Student: What surface does the binder cover on this target, a thioredoxin reductase from Clostridiaceae?

Target: MYDIAIIGKGPAGISAAINANARNKKTIIFGGDSRKVLLSPSIPNYPGLPEITGMDFMSRLNEHLYKTDSVFVNKTVIAVYAMGDYFSIQAENDFYEAKKVILTTGVDFKKSIENEDTFLGNGISYCATCDAPLYKGKVVAVVGYNDESIEETKFLSQVCSKVYFVPMTKGNFDFAENVEIIKDVPVKFEGALKAEKLILKKSEVIADGFFVLKDSLPLSSLVPGLEVEGPHVKVNKNMETNIKGLYAAGDVTGKPYQIAKAVGEGQIAALNVSDEIS

Starting minibinder: GILVKVGAYELGEKDAFNIIIIVEDDEGEGNIETLPFVAVIPKKLVKALSVEEITNIIMDLVIERARSKYGAELSEEVLEVVREKTRARLRSL

This is the structural model for those sequences.
């Protein structure tokens, strides 16, 4: 069992990991590099690093993280379960346990498709590797927001009889014959007890299951019972959420969406959560 | 072997408990690796119903969600462990 699990490997998450390690806490951190930071051509306002590129900034953060004793897992966390005395963390099909958790998932939410949350877990999935076996030999649709969705669609094409791929990003789409690319815009999900249809601007897709593959998961699906304020986790001055032992830091807690604020809040969260661990 | 973990967390804003049930096969043997279940139980039901009555409600939910979400049929042996652990956790509330 880890002392602290950190969900997200951006500036807030790496700051939290560094500070948790300075307190000698057994730490695990999940996720990949921050796309928002990597895509920044210049960061003009981080003190001490004038005009550093986003790529160089992430490289320095990762180098610092790798000097700590933190365990790194490059997997998507799809759920965090508060068990009372500890947390169970689901990263794809693998489960990890920690005494405390810090959410540093950012705020780069793509607009959800209407009824996406209504049918989540009932015909809609955020994780192809998790749920593909449920749809063996069946018809599925993928709404792909990122490059990982291309590889996940290739995987689904090996499991399912038919895959509809609805790209929300540009890319080179080299798929098997059972993948049909639909260049159209999602509008809403429809169904009775589960999602059965995806309505697009010019068409519709009928499928047995739907995968919405994007960088950030909705907070309501990530942590059952988490109090939110709009797209943000509600926290106090100590970065505490409504769930005891669960903290949040960075863009996920609200504006301003700034790297220095994220680093500062990540430190605050890690120091405060470490004081709760004997 | 089969491991069942039952957690409970109070949702002050909703005046309810989250009951978390995680069914694990920690040896990697058999058809079930790890299946999480979440039940939201209002505090007024906890006050109005016996532990056994609430346990039965949760068991019905677990059976239904195993089928609908995971495509799984939990064995009677697994269900008995889930029942025992759920009952014990509810008594600790």
């Amino acid at each position: 069992m880890y002392d602290i699990a950190i969900i997200g490997k951006g500036p807030a998450g790496i700051s939290a990991a560094i500070n948790a390690n300075a307190r000698n806490k057994k730490t695990i951190i999940f996720g990949g590099d921050s796309r928002k930071v990597l895509l920044s051509p210049s960061i003009p306002n981080y003190p001490g690093l004038p005009e550093i590129t986003g790529m160089d900034f992430m490289s320095r953060l990762n180098e610092h993280l790798y000097k700590t004793d933190s365990v790194f897992v490059n997997k998507t966390v799809i759920a965090v379960y508060a068990m009372g005395d500890y947390f169970s963390i689901q990263a794809e099909n693998d489960f990890y346990e920690a005494k405390k958790v810090i959410l540093t998932t950012g705020v780069d939410f793509k607009k959800s498709i209407e009824n996406e949350d209504t049918f989540l877990g009932n015909g809609i999935s955020y994780c192809a590797t998790c749920d593909a076996p449920l749809y063996k030999g069946k018809v599925v649709a993928v709404v792909g927001y990122n490059d990982e969705s291309i590889e996940e669609t290739k995987f689904l094409s090996q499991v399912c009889s038919k895959v509809y791929f609805v790209p929300m990003t540009k890319g080179n789409f080299d798929f098997a014959e059972n993948v049909e690319i639909i260049k159209d815009v999602p509008v809403k999900f429809e169904g009775a007890l589960k999602a059965e249809k995806l309505i697009l601007k010019k068409s519709e897709v009928i499928a047995d299951g739907f995968f919405v593959l994007k960088d950030s998961l909705p907070l309501s699906s990530l942590v059952p019972g988490l109090e939110v304020e709009g797209p943000h986790v509600k926290v106090n001055k100590n970065m505490e959420t409504n769930i005891k032992g669960l903290y949040a830091a960075g863009d996920v807690t609200g504006k301003p969406y700034q790297i220095a604020k994220a680093v500062g809040e990540g430190q605050i969260a890690a120091l405060n959560v470490s004081d709760e661990i004997s | 072997g089969i491991l069942v973990k039952v957690g409970a967390y109070e949702l002050g804003e909703k005046d309810a408990f989250n009951i978390i049930i995680i069914v694990e096969d920690d040896e990697g043997e058999g058809n079930i690796e790890t299946l999480p279940f979440v039940a939201v139980i209002p505090k007024k039901l906890v006050k109005a119903l016996s532990v056994e009555e609430i346990t039965n409600i949760i068991m019905d939910l677990v059976i239904e969600r195993a089928r609908s979400k995971y495509g799984a049929e939990l064995s009677e042996e697994v269900l008995e462990v889930v029942r025992e652990k759920t009952r014990a956790r509810l008594r600790s509330l």

Tutor: Its strands cover the target's Y81, A82, F95 and E97, plus loops bearing M83, P224, G225 and I243. All structures and outcomes here are computed, with no experimental test.

Student: The first trial is K5M+F37M. Binder K5 forms a salt bridge with target E97, while F37 has no steady contact.

Tutor: Predicted binding is weaker. The pose shifts, M5 rests against target F95, and M37 finds no partner. Losing the charge pair may be the cost, though neither swap is isolated.

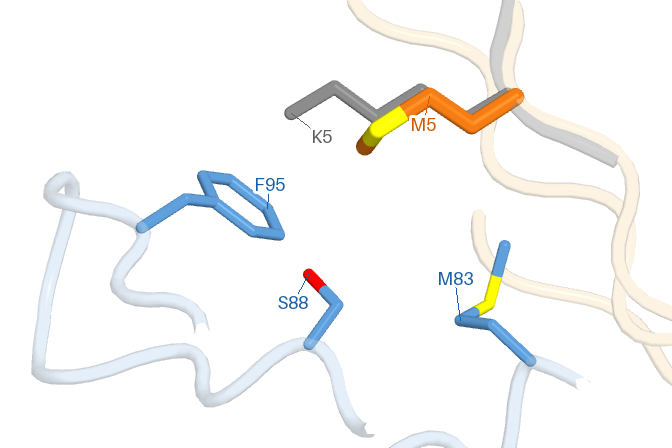
K5M near target M83, S88 and F95, with the old binder overlaid on the new pose (old side chain gray, new orange, target blue). These views use one predicted model apiece and draw its polar contacts as dashes; only those that persist from model to model count as bonds in the text.

Student: What about D26S+T34V+I54T? Only T34 has a steady partner, target F95.

Tutor: Predicted affinity falls. V34 still touches F95 and the others stay unengaged, so the contacts offer no explanation.

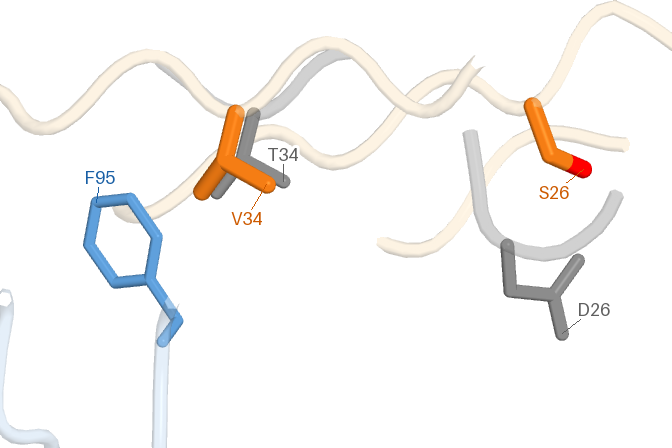
T34V and D26S, with target F95.

Student: And Y9F+T34V? Binder Y9 lies against target A82 and I243 and hydrogen-bonds to the backbone of N242 and K244.

Tutor: It is predicted to bind worse. Both positions keep their packing, but F9 lacks the hydroxyl for those bonds.

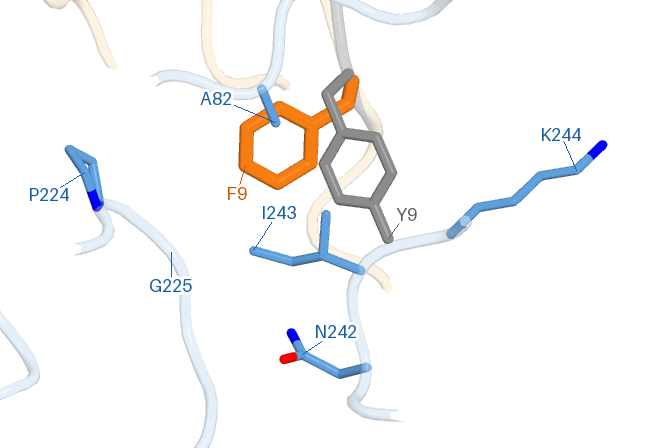
Y9F beside target A82, I243, N242 and K244.

Student: Then Y9F alone, removing that same hydroxyl?

Tutor: Predicted affinity is essentially unchanged, so the starting design remains the incumbent. The ring stays on target A82 and I243. The hydroxyl seems dispensable, which implicates T34V, or the pairing, in the previous loss.

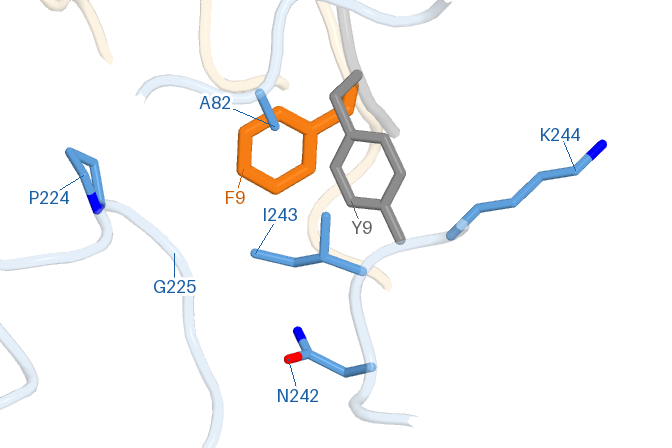
Y9F alone, near target A82 and I243.

Student: Next is K5A+R89K. Binder K5 pairs with target E97, and R89 hydrogen-bonds to the backbone of target M83.

Tutor: Predicted affinity drops sharply, and no reliable pose emerges. Alanine cannot form the salt bridge, but either swap could contribute.

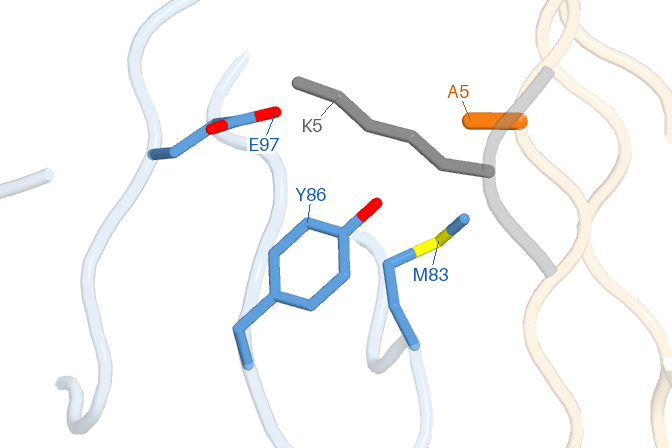
K5A with target M83, Y86 and E97.

Student: I20V+P36L+G71A? I20 touches target Y81 and M83, P36 meets Y81 and F95, and G71 grazes L134.

Tutor: Predicted binding is far weaker, with the binder's placement uncertain. Shortening I20 and replacing the rigid proline could both disturb the fit around target Y81.

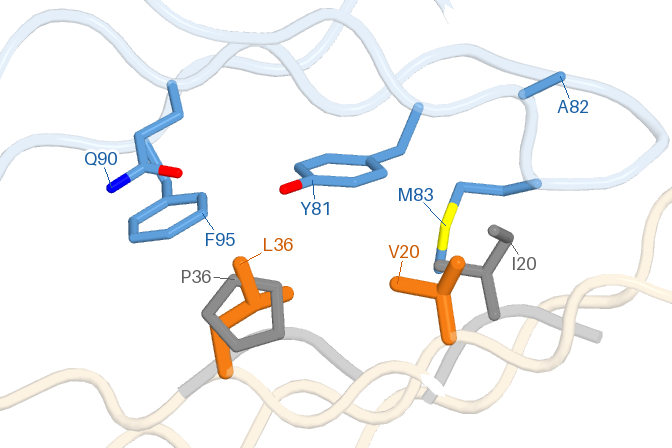
P36L and I20V around target Y81, M83 and F95.

Student: How does E33Y+T34V+D60K fare? T34 sits on target F95, and the others lack steady contacts.

Tutor: Predicted affinity rises, making this the incumbent. In a shifted pose, Y33 reaches target P133 and V34 meets Q90 and F95. Binder N18 settles against target Y81 and bonds to A82's backbone, A8 adds a backbone bond to G84, and binder E13 leaves the like-charged target E227. The new fit may explain the gain, but no single swap earns the credit.

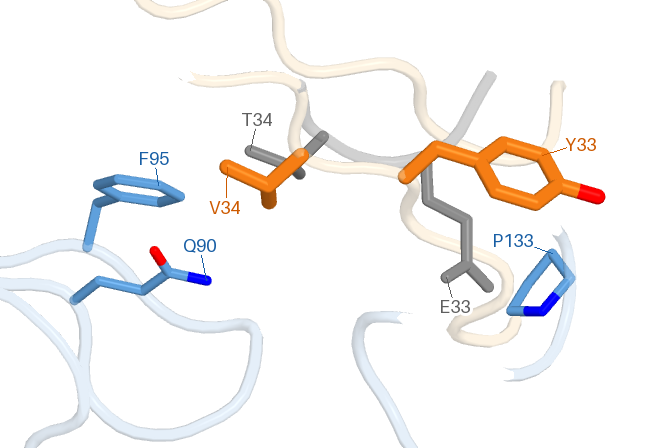
T34V and E33Y with target Q90, F95 and P133, the old binder overlaid on the new pose.

Student: What does Y9F do here? Y9 still touches target A82 and I243, but now hydrogen-bonds to P224's backbone.

Tutor: Predicted binding is stronger, and F9 is kept. The packing persists without the bond. Perhaps the hydroxyl no longer repays the cost of shedding water in this pose, since the same swap was neutral earlier.

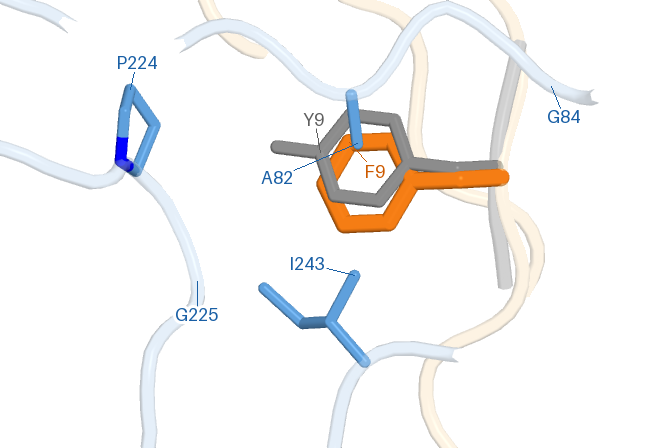
Y9F among target A82, P224 and I243.

Student: Now F37M+I54T, where neither old residue steadily touches the target?

Tutor: This is predicted to bind better and becomes the incumbent. M37 lies against target P224 and G225, while T54 stays unengaged. Nearby packing rearranges, bringing binder V34 onto target Y81. Flexible methionine plausibly fits this loop, although it gained no contact in the first trial and is not isolated here.

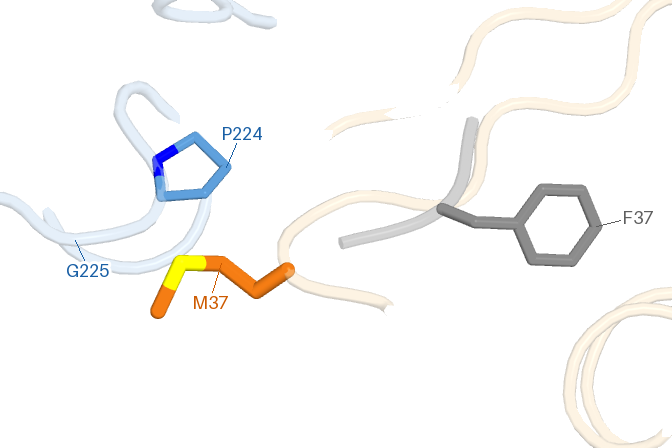
F37M by target P224 and G225, the old binder overlaid on the new pose.

Student: What about K5D, at the salt bridge to target E97?

Tutor: Predicted affinity decreases steeply. D5 touches target M83 and hydrogen-bonds to Y86, but puts a negative charge near E97. Binder A8 also loses its backbone bond to M83. Repulsion replacing attraction is the likely cause.

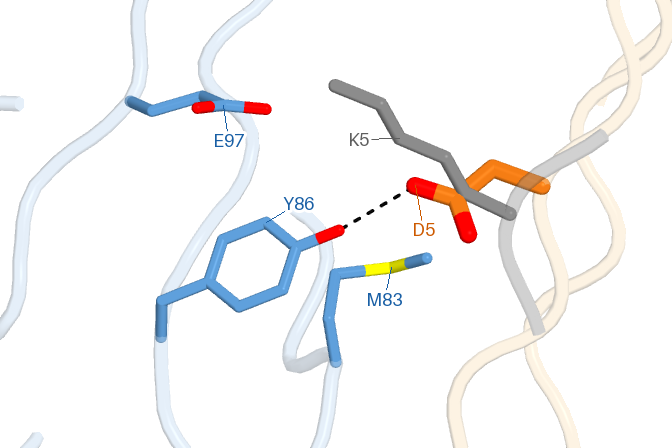
K5D near target M83, Y86 and E97.

Student: And K5E+V34M+P36G? K5 pairs with target E97, V34 touches Y81 and F95, and P36 touches Y81 and P224.

Tutor: Predicted affinity is much lower. M34 and G36 make backbone hydrogen bonds with target Y81, and E5 bonds to Y86. Yet an acid again faces E97, and binder A8 again loses its M83 bond. That echoes K5D, though the other swaps may contribute.

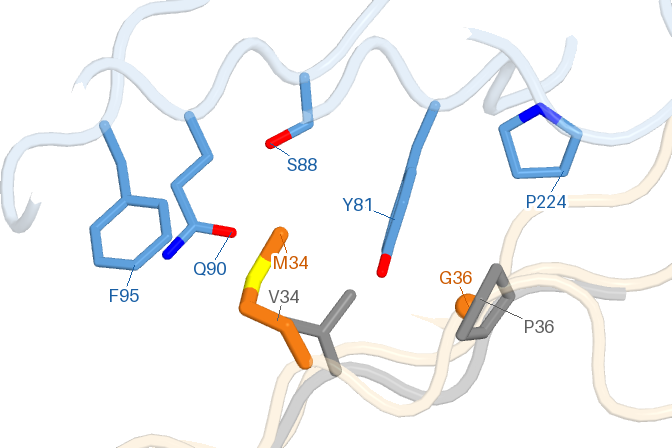
V34M and P36G near target Y81, Q90, F95 and P224.

Student: L11R? The leucine rests on target G225.

Tutor: It is predicted to bind far worse, with no dependable pose. A long, charged side chain probably suits this close approach to the target's backbone poorly.

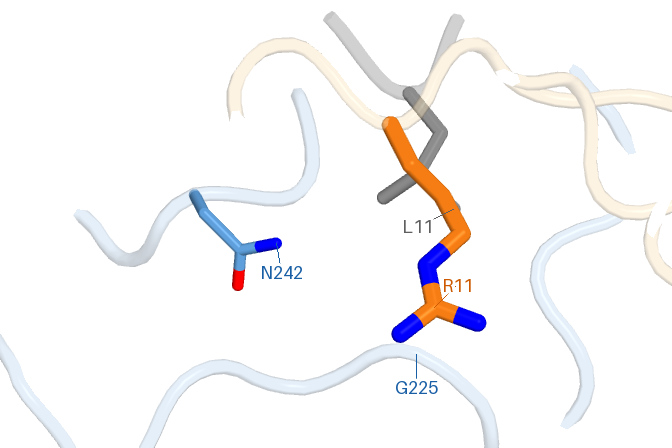
L11R with target G225 and N242.

Student: V34L changes the valine contacting target Y81 and F95. What happens?

Tutor: Predicted binding is much weaker. L34 keeps only F95, and the pose shifts: binder N18 loses target Y81 and A82, and binder E13 returns near target E227. Leucine, longer and less suited to strands, probably disrupts the fit.

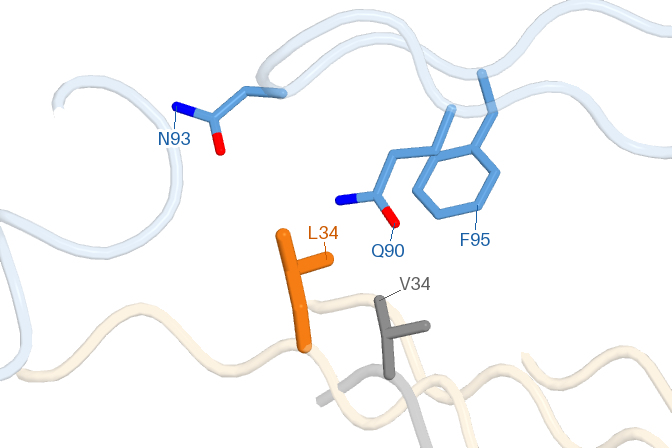
V34L near target Q90, N93 and F95, the old binder overlaid on the new pose.

Student: G7L+N18T+P36I? G7 brushes target A82 and M83, N18 touches Y81 and bonds to A82's backbone, and P36 meets Y81 and P224.

Tutor: Predicted affinity falls heavily, and the pose is unresolved. Crowding or a lost hydrogen bond could be responsible, but the swaps cannot be separated.

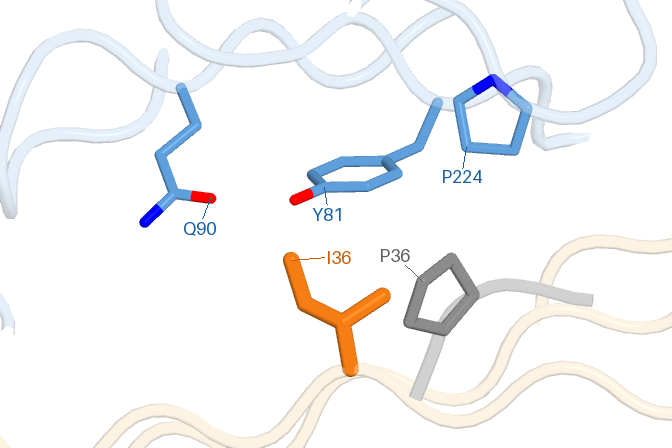
P36I near target Y81, Q90 and P224, the variant overlaid on the earlier pose.

Student: And N18E+I32V+V34F? N18 holds target Y81 and A82, I32 touches N93 and F95, and V34 contacts Y81 and F95.

Tutor: Predicted affinity is far lower, without a trustworthy pose. Glutamate lacks asparagine's side-chain hydrogen-bond donor and phenylalanine adds bulk, either of which might spoil the fit.

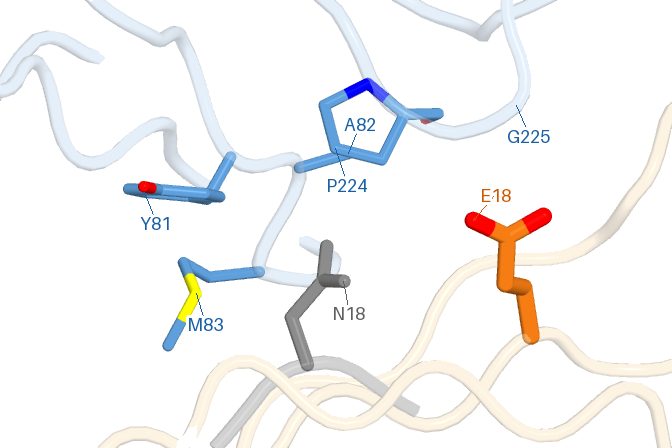
N18E near target Y81, A82 and P224, the variant overlaid on the earlier pose.

Student: What about A8L? A8 makes backbone hydrogen bonds with target M83 and G84.

Tutor: Predicted binding is about the same, so the incumbent stays. L8 retains the M83 bond, though not the G84 one. This position apparently works mainly through its backbone.

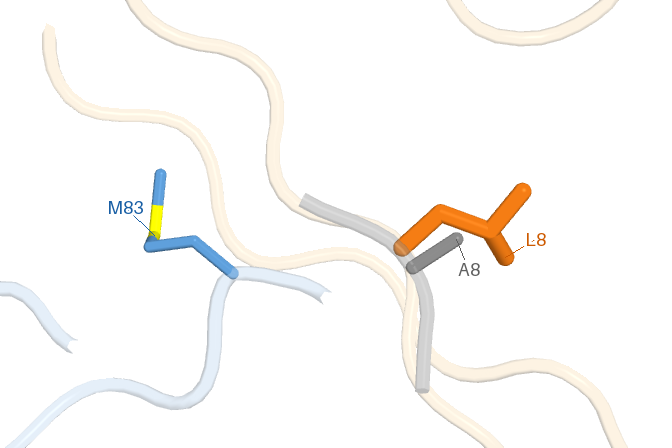
A8L beside target M83.

Student: Which design is best overall?

Tutor: The one carrying Y9F+E33Y+T34V+F37M+I54T+D60K, whose predicted binding is far stronger than the starting design's, with a confidently modelled interface.

Final minibinder: GILVKVGAFELGEKDAFNIIIIVEDDEGEGNIYVLPMVAVIPKKLVKALSVEETTNIIMKLVIERARSKYGAELSEEVLEVVREKTRARLRSL

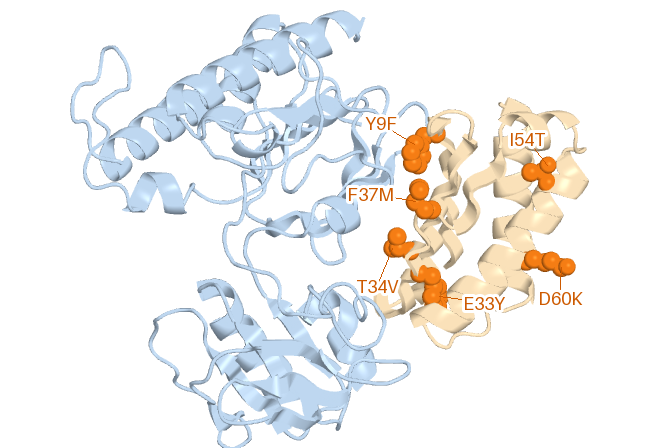
The final complex, target pale blue and binder pale orange, with changed side chains as orange spheres.

Student: So what does this target want from a binder?

Tutor: The predictions favor lysine at binder position 5 opposite target E97, backbone pairing from position 8 to target M83, and N18 bonding to target A82's backbone. Much of the rest is nonpolar: binder F9 on target A82 and I243, binder L11 and M37 along the target's P224 and G225 loop, and binder I20, I22, I32, V34 and P36 across target Y81, M83 and F95.

They argue against acids at binder position 5, arginine at 11, and side chains larger than valine at 34. Replacing N18 or P36 also looks risky, though those swaps only appear in combinations.